Substitutions in a minibinder against TsaE

The starting design is a helical minibinder of 92 residues, modelled with its first and third helices against the tRNA threonylcarbamoyladenosine biosynthesis protein TsaE from the Microgenomates group. All structures and binding outcomes here are computed predictions, not measurements.

Target sequence: MNKTFITHSAKQTQQIGRNIAASTLPGHPIVLMGDLGSGKTTFVQGFGSYFGFKRMTSPTYTFIKSYKVTSQISENTSYWINHIDLYRATTISDIHSLGVSDLLHDPLSWTLIEWPELILSLLPEKSTVIKFTQPNKNTRKIVVSHNQTI

Starting design: MSIDDMSDEEFYEYVLEAIKEIKSSPSPKDLAERLIELVRELAGSESEAAKSSFGPIAAYADFKIDKVKPDDEEEKDDVESARQELQELKSQ

Structure prediction before any mutation:
Amino acid sequence: MNKTFITHSAKQTQQIGRNIAASTLPGHPIVLMGDLGSGKTTFVQGFGSYFGFKRMTSPTYTFIKSYKVTSQISENTSYWINHIDLYRATTISDIHSLGVSDLLHDPLSWTLIEWPELILSLLPEKSTVIKFTQPNKNTRKIVVSHNQTI
Amino acid sequence: MSIDDMSDEEFYEYVLEAIKEIKSSPSPKDLAERLIELVRELAGSESEAAKSSFGPIAAYADFKIDKVKPDDEEEKDDVESARQELQELKSQ
Repeated sequence: MNKTFITHSAKQTQQIGRNIAASTLPGHPIVLMGDLGSGKTTFVQGFGSYFGFKRMTSPTYTFIKSYKVTSQISENTSYWINHIDLYRATTISDIHSLGVSDLLHDPLSWTLIEWPELILSLLPEKSTVIKFTQPNKNTRKIVVSHNQTI
Repeated sequence: MSIDDMSDEEFYEYVLEAIKEIKSSPSPKDLAERLIELVRELAGSESEAAKSSFGPIAAYADFKIDKVKPDDEEEKDDVESARQELQELKSQ
């Protein structure tokens, strides 16, 4: 069964992102489906805030930006947040040069992917899917499915 | 060529091209037909790559069909029929 959230502000959407970060295991991609302005990047900002990151922006021109998690689950293991934005990617070569396949299976990372169309066939079965729609001007609808919780 | 006959690389390219065609669909009916055709092929495949990606691709199809705005009653019926088939395929 999917979990559905209705939000009425960017702050509420950020809170959903923060809550998902607190309850989601690393190692499984999180794909974000939605149009421009539907709340995807706002969600990512909330997600990163759980780990102390204040200024996450979509890497639309560089495709990937990675953030080292300093709140360690294990003393000898570093965890990462990978924020991927494929909006401007047009070819399989873009995907291969980025090493995306390795990131999709990295057990030490939360990998969040905006605009996942080019990589749908590469996604593992345990991928979390989050759909963002805008039912009206001041409202966002966020549907989370296949989330791998603690 | 059946998905089951494809190498992993052939499968990835096949899906990529299908997605490009879906994004360029000239009408709600054509978009719905292409989405369902893709999901149906994946649902019937024994390929490990197809099985692994089925959930994410079906979720994409669901997302795209929900955004379709049919122009007339015939297209509305076509899109609703496709949406119903999608739900059946997802429940297999």

The binder's first helix lays Phe11, Tyr12, Val15, Leu16 and Ile19 along the target from Glu117 to Leu122. Its third helix covers target Met33, Leu120, Leu123 and Val129, with backbone hydrogen bonds at one end and salt bridges at the other. Each candidate is compared with the reference, the best design up to that point.

For E13N with A59L, the model predicts greatly impaired binding and finds no reliable pose. In the reference, binder Glu13 only grazes target Ile92, while Ala59 in the third helix rests against target Val129. Leucine may be too bulky there, but the two effects cannot be separated.

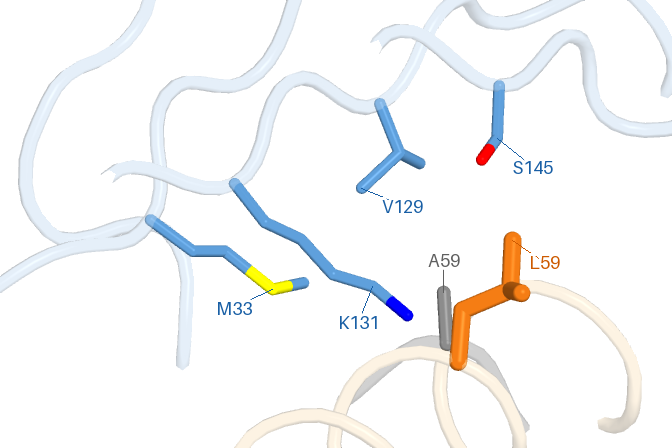
A59L near target Met33, Val129 and Lys131, with the old side chain gray, the new one orange and target residues blue. Throughout, dashed lines are the polar contacts of just the one model drawn; the text counts only contacts that most of the models share.

The candidate with F11E and F63P has far lower predicted affinity, and its placement is uncertain. Binder Phe11 normally lies on target Ser121, and Phe63 covers target Met33, Gly34 and Lys131. Both rings disappear, and proline can also distort a helix, so either substitution could be responsible.

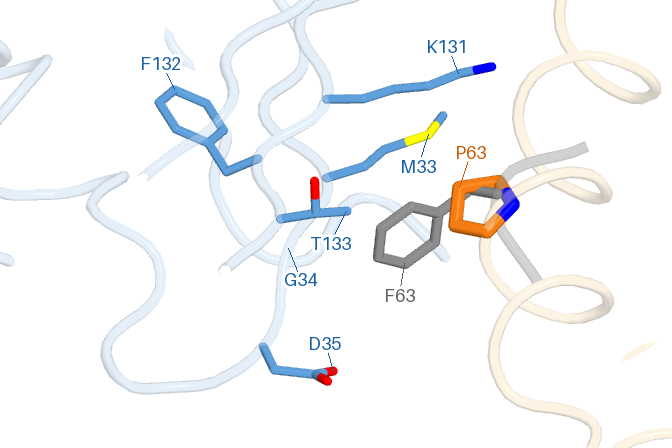
F63P laid onto the earlier design's pose, near target Met33, Gly34 and Lys131.

After G55S, the binder is predicted to bind about as before. Gly55, in its third helix, has no steady target contact, and serine adds only a glancing one with target Glu125. The starting design remains the reference.

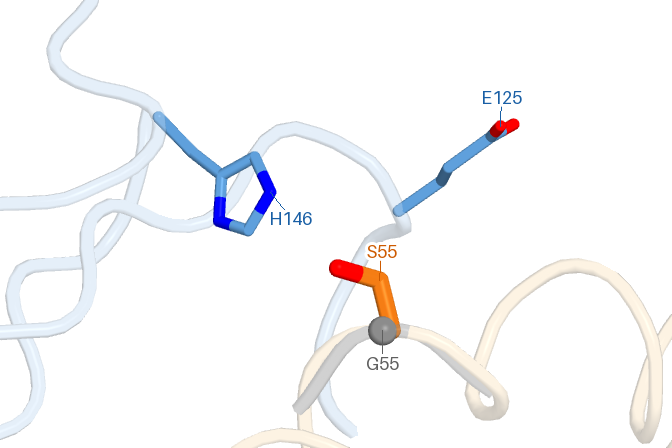
G55S beside target Glu125 and His146.

The sequence containing F11S is predicted to bind far more loosely, with no dependable pose. This time the loss of the binder's ring over target Ser121 stands alone. A small polar side chain probably cannot cover that surface or support the first helix as phenylalanine does.

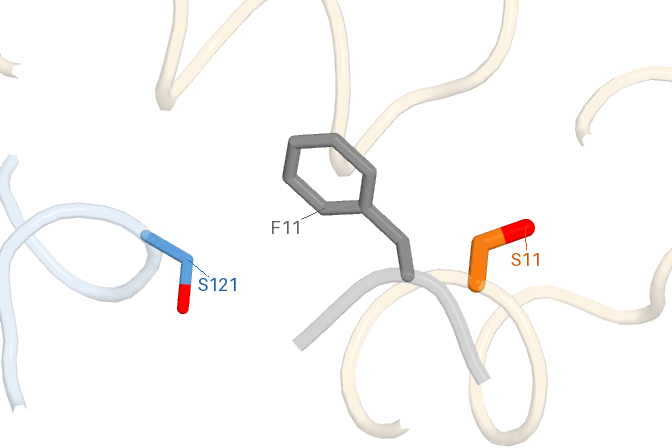
F11S beside target Ser121.

Should the binder carry D62I, its affinity is expected to fall sharply. Binder Asp62 forms a salt bridge with target Lys131, which isoleucine cannot replace, and the model no longer settles on a pose. Placing a branched hydrocarbon beside the lysine may add to the cost.

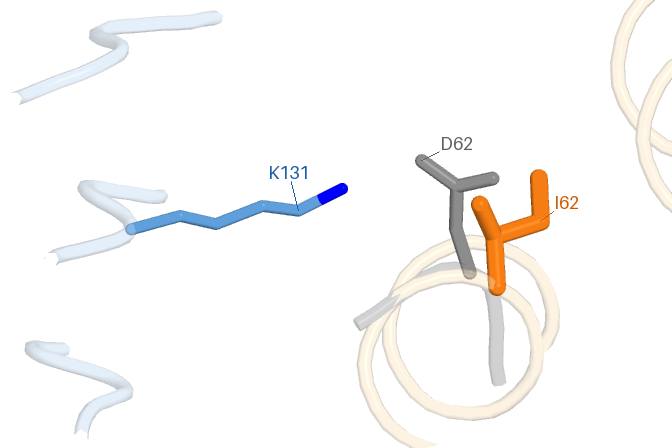
D62I laid onto the earlier design's pose, beside target Lys131.

Predicted affinity following I57L turns out much lower, again without a trustworthy pose. Binder Ile57 sits against target Leu120. Leucine is equally large and nonpolar but branches farther from the backbone, which suggests that shape matters here.

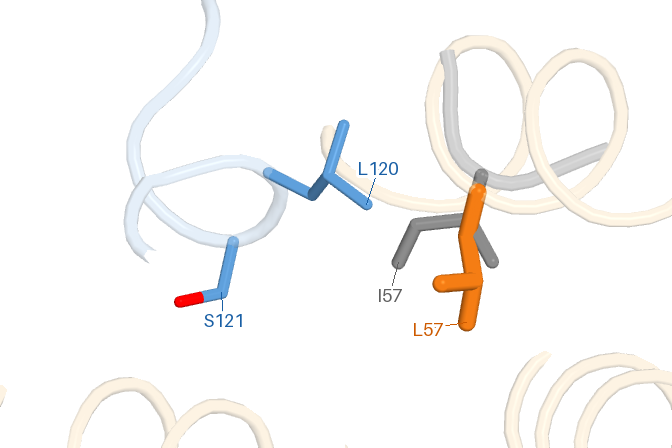
I57L near target Leu120 and Ser121.

Model output for P56V predicts greatly improved binding. Binder Pro56 touches target Leu123, and valine keeps that contact while also reaching target Val129. It plausibly fills this nonpolar patch better, and it restores a backbone amide hydrogen to the third helix. This candidate becomes the reference.

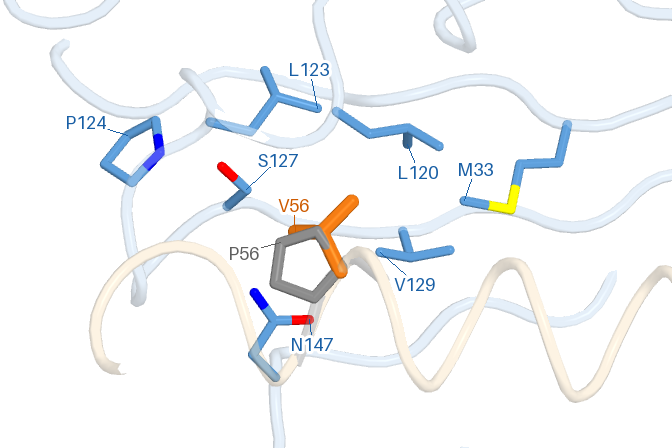
P56V among target residues including Leu120, Leu123 and Val129.

The V56S candidate has much lower predicted affinity than the new reference. Serine still meets target Leu123 but loses Val129. Elsewhere, binder Ile19 comes away from target Leu120, while binder Tyr12 gains a backbone hydrogen bond with target Ser121. Serine also has an amide hydrogen, so valine's advantage more likely lies in its nonpolar bulk. Val56 stays.

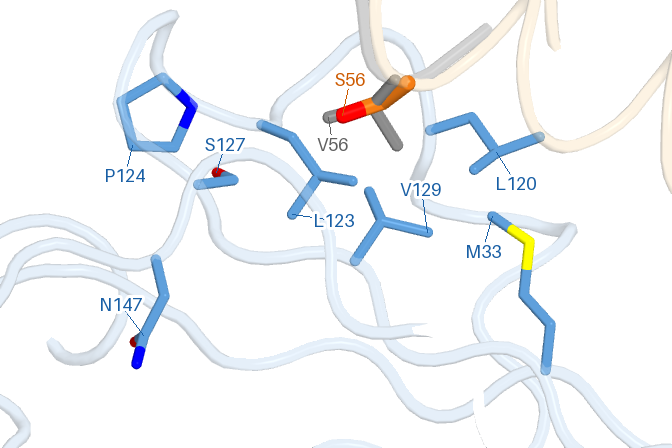
V56S among target residues including Leu120, Leu123 and Val129.

After G55S, now made alongside Val56, the binder is predicted to bind more tightly. Its glycine brushes target Asn147 and Ile150, whereas serine brushes target Glu125 and His146. Binder Ser52 loses a hydrogen bond to the backbone of target Glu125, and Val56 slips off target Val129, so the contacts do not explain the gain. Since the same substitution made no clear difference beside Pro56, its value appears to depend on its neighbor. Ser55 joins the reference.

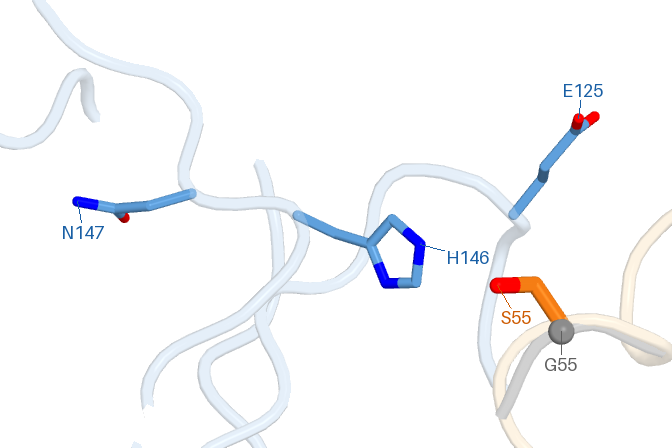
G55S near target Glu125, His146 and Asn147.

The sequence containing L16V is modelled as binding with much the same tightness. Binder Leu16 lies against target Leu118, and valine touches both that residue and target Ile92. Either nonpolar side chain seems adequate, and the reference keeps leucine.

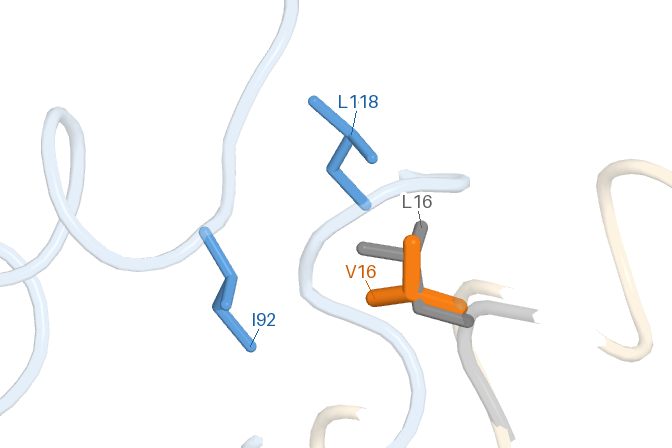
L16V near target Ile92 and Leu118.

Should the binder carry D62A, its affinity is expected to fall. The salt bridge to target Lys131 gives way to a faint contact, and binder Lys90 now lies near that same positive charge. Together with the isoleucine result, this argues for an acidic side chain at binder position 62.

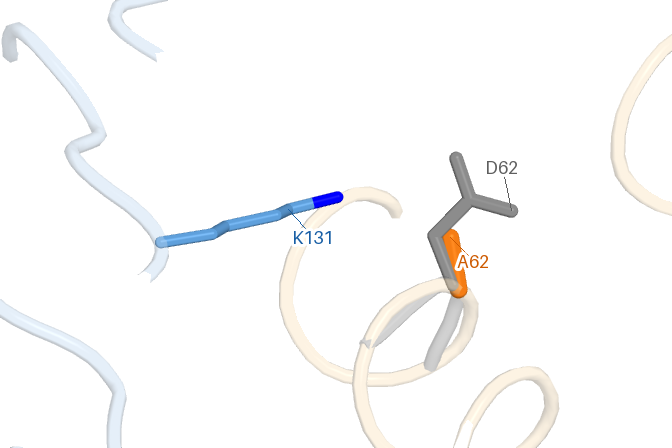
D62A beside target Lys131.

Computed affinity following Y12A with D62E turns out higher. Binder Tyr12 rests on target Ser121 and Leu122, while alanine only skims target Ile92 and Ser121. Glu62 preserves the salt bridge to target Lys131 with a longer side chain. Extra reach or relief from crowding might help, but neither substitution can be credited alone. Both enter the reference.

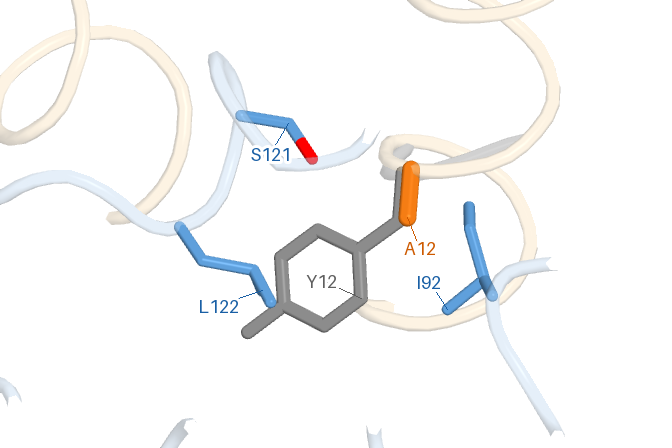
Y12A near target Ile92, Ser121 and Leu122.

For A12E with F63W, the model predicts essentially unaltered binding. Binder Glu12 goes beyond alanine's light contacts, lying against target Ile92 and Leu122 and hydrogen bonding to target His96. Trp63 keeps the phenylalanine's contacts, adds target Asp35 and hydrogen bonds to the backbone of target Met33 and Phe132. The cost of taking polar groups out of water may offset these additions. Neither substitution is kept.

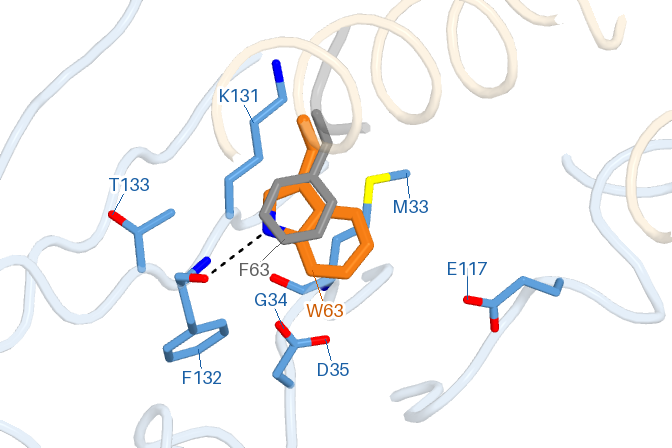
F63W near target Met33, Gly34, Asp35, Lys131 and Phe132.

The Y60R candidate has far lower predicted affinity, and no convincing pose emerges. Binder Tyr60 spans target Met33, Glu117 and Leu120. Arginine could in principle pair with the glutamate, but a flexible, charged side chain is probably a poor replacement for a ring against the two nonpolar residues.

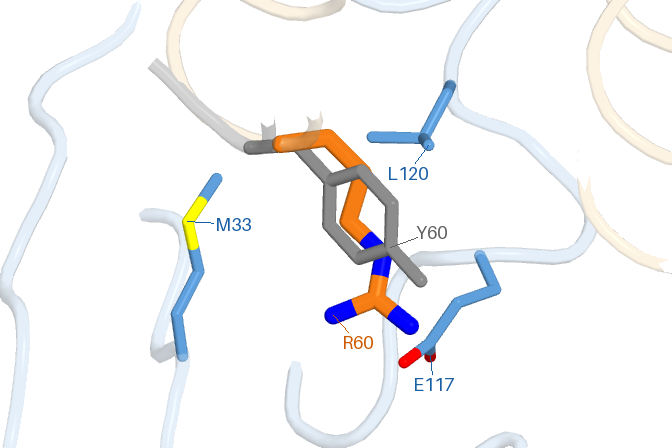
Y60R laid onto the earlier design's pose, near target Met33, Glu117 and Leu120.

After E85Q, the binder is expected to bind much as before. The position is in its fourth helix, where neither glutamate nor glutamine makes steady contact with the target. The reference is unchanged.

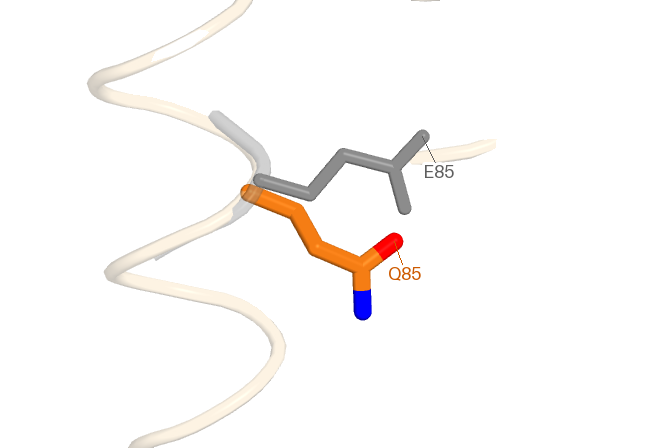
E85Q, with no target residue close enough to be drawn.

The sequence containing F63W alone is predicted to bind about as tightly as the reference. Tryptophan adds target Asp35 to the existing contacts with Met33, Gly34 and Lys131, and binder Tyr60 gains a hydrogen bond to target Glu117. The site appears to accept the larger ring without rewarding it, so Phe63 stays.

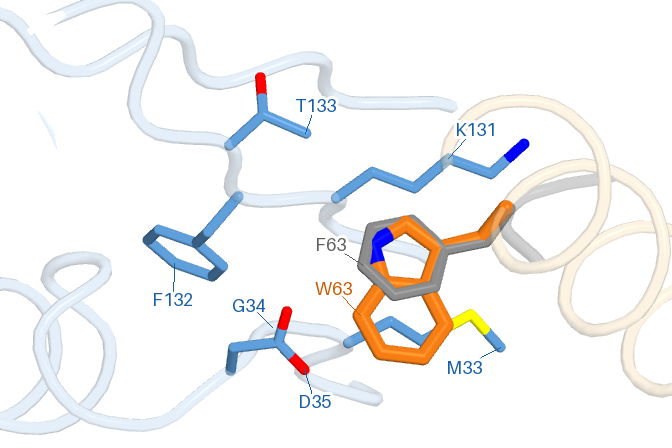
F63W near target Met33, Gly34, Asp35 and Lys131.

Should the binder carry E48A with F63W, its affinity is expected to hold roughly steady. Binder position 48, in the third helix, has no lasting target contact as either residue. Trp63 again reaches target Asp35 and hydrogen bonds to the backbone of target Met33 and Phe132, while binder Tyr60 bonds to target Glu117. These extra bonds bring no clear benefit, and the pair is not adopted.

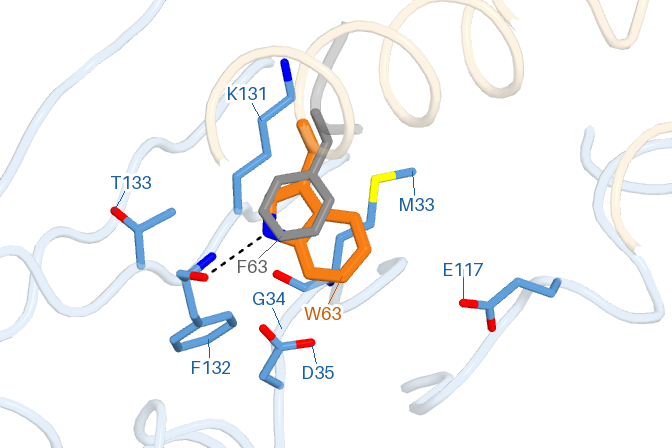
F63W near target Met33, Asp35, Glu117 and Phe132.

The best design overall carries Y12A, G55S, P56V and D62E. It is predicted to bind far better than the starting design, with a confidently modelled interface in which binder Val56 sits against target Val31 and Leu123.

Final design: MSIDDMSDEEFAEYVLEAIKEIKSSPSPKDLAERLIELVRELAGSESEAAKSSFSVIAAYAEFKIDKVKPDDEEEKDDVESARQELQELKSQ

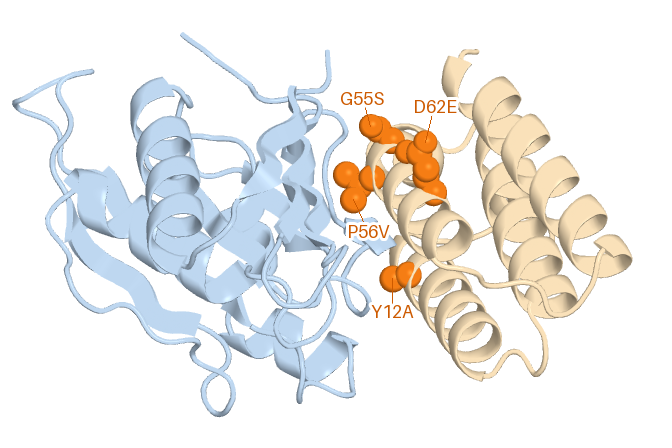
The whole final complex, with the target pale blue, the binder pale orange and side chains that differ from the start as orange spheres.

Against this target, the predictions favor a well-fitted nonpolar face on the binder's third helix: valine at 56 against target Leu123, isoleucine at 57 against target Leu120, tyrosine at 60 over target Met33 and Leu120, and phenylalanine or tryptophan at 63 by target Met33 and Gly34. They favor an acid at binder position 62 facing target Lys131, and serine at 55 once Val56 is present. In the binder's first helix, phenylalanine at 11 is preferred over target Ser121, leucine or valine serves at 16, and position 12 need not be aromatic. Binder Ser52's backbone bond to target Glu125 and Lys67's salt bridge to target Asp35 persist, though neither position was varied.

The predictions disfavor serine at binder positions 11 and 56, leucine at 57, arginine at 60 and nonpolar residues at 62. Leucine at 59 and proline at 63 deserve caution, although each appears only with a second substitution. Added contacts alone are a poor guide to predicted affinity here, and matching shape and charge at these few positions seems to matter more.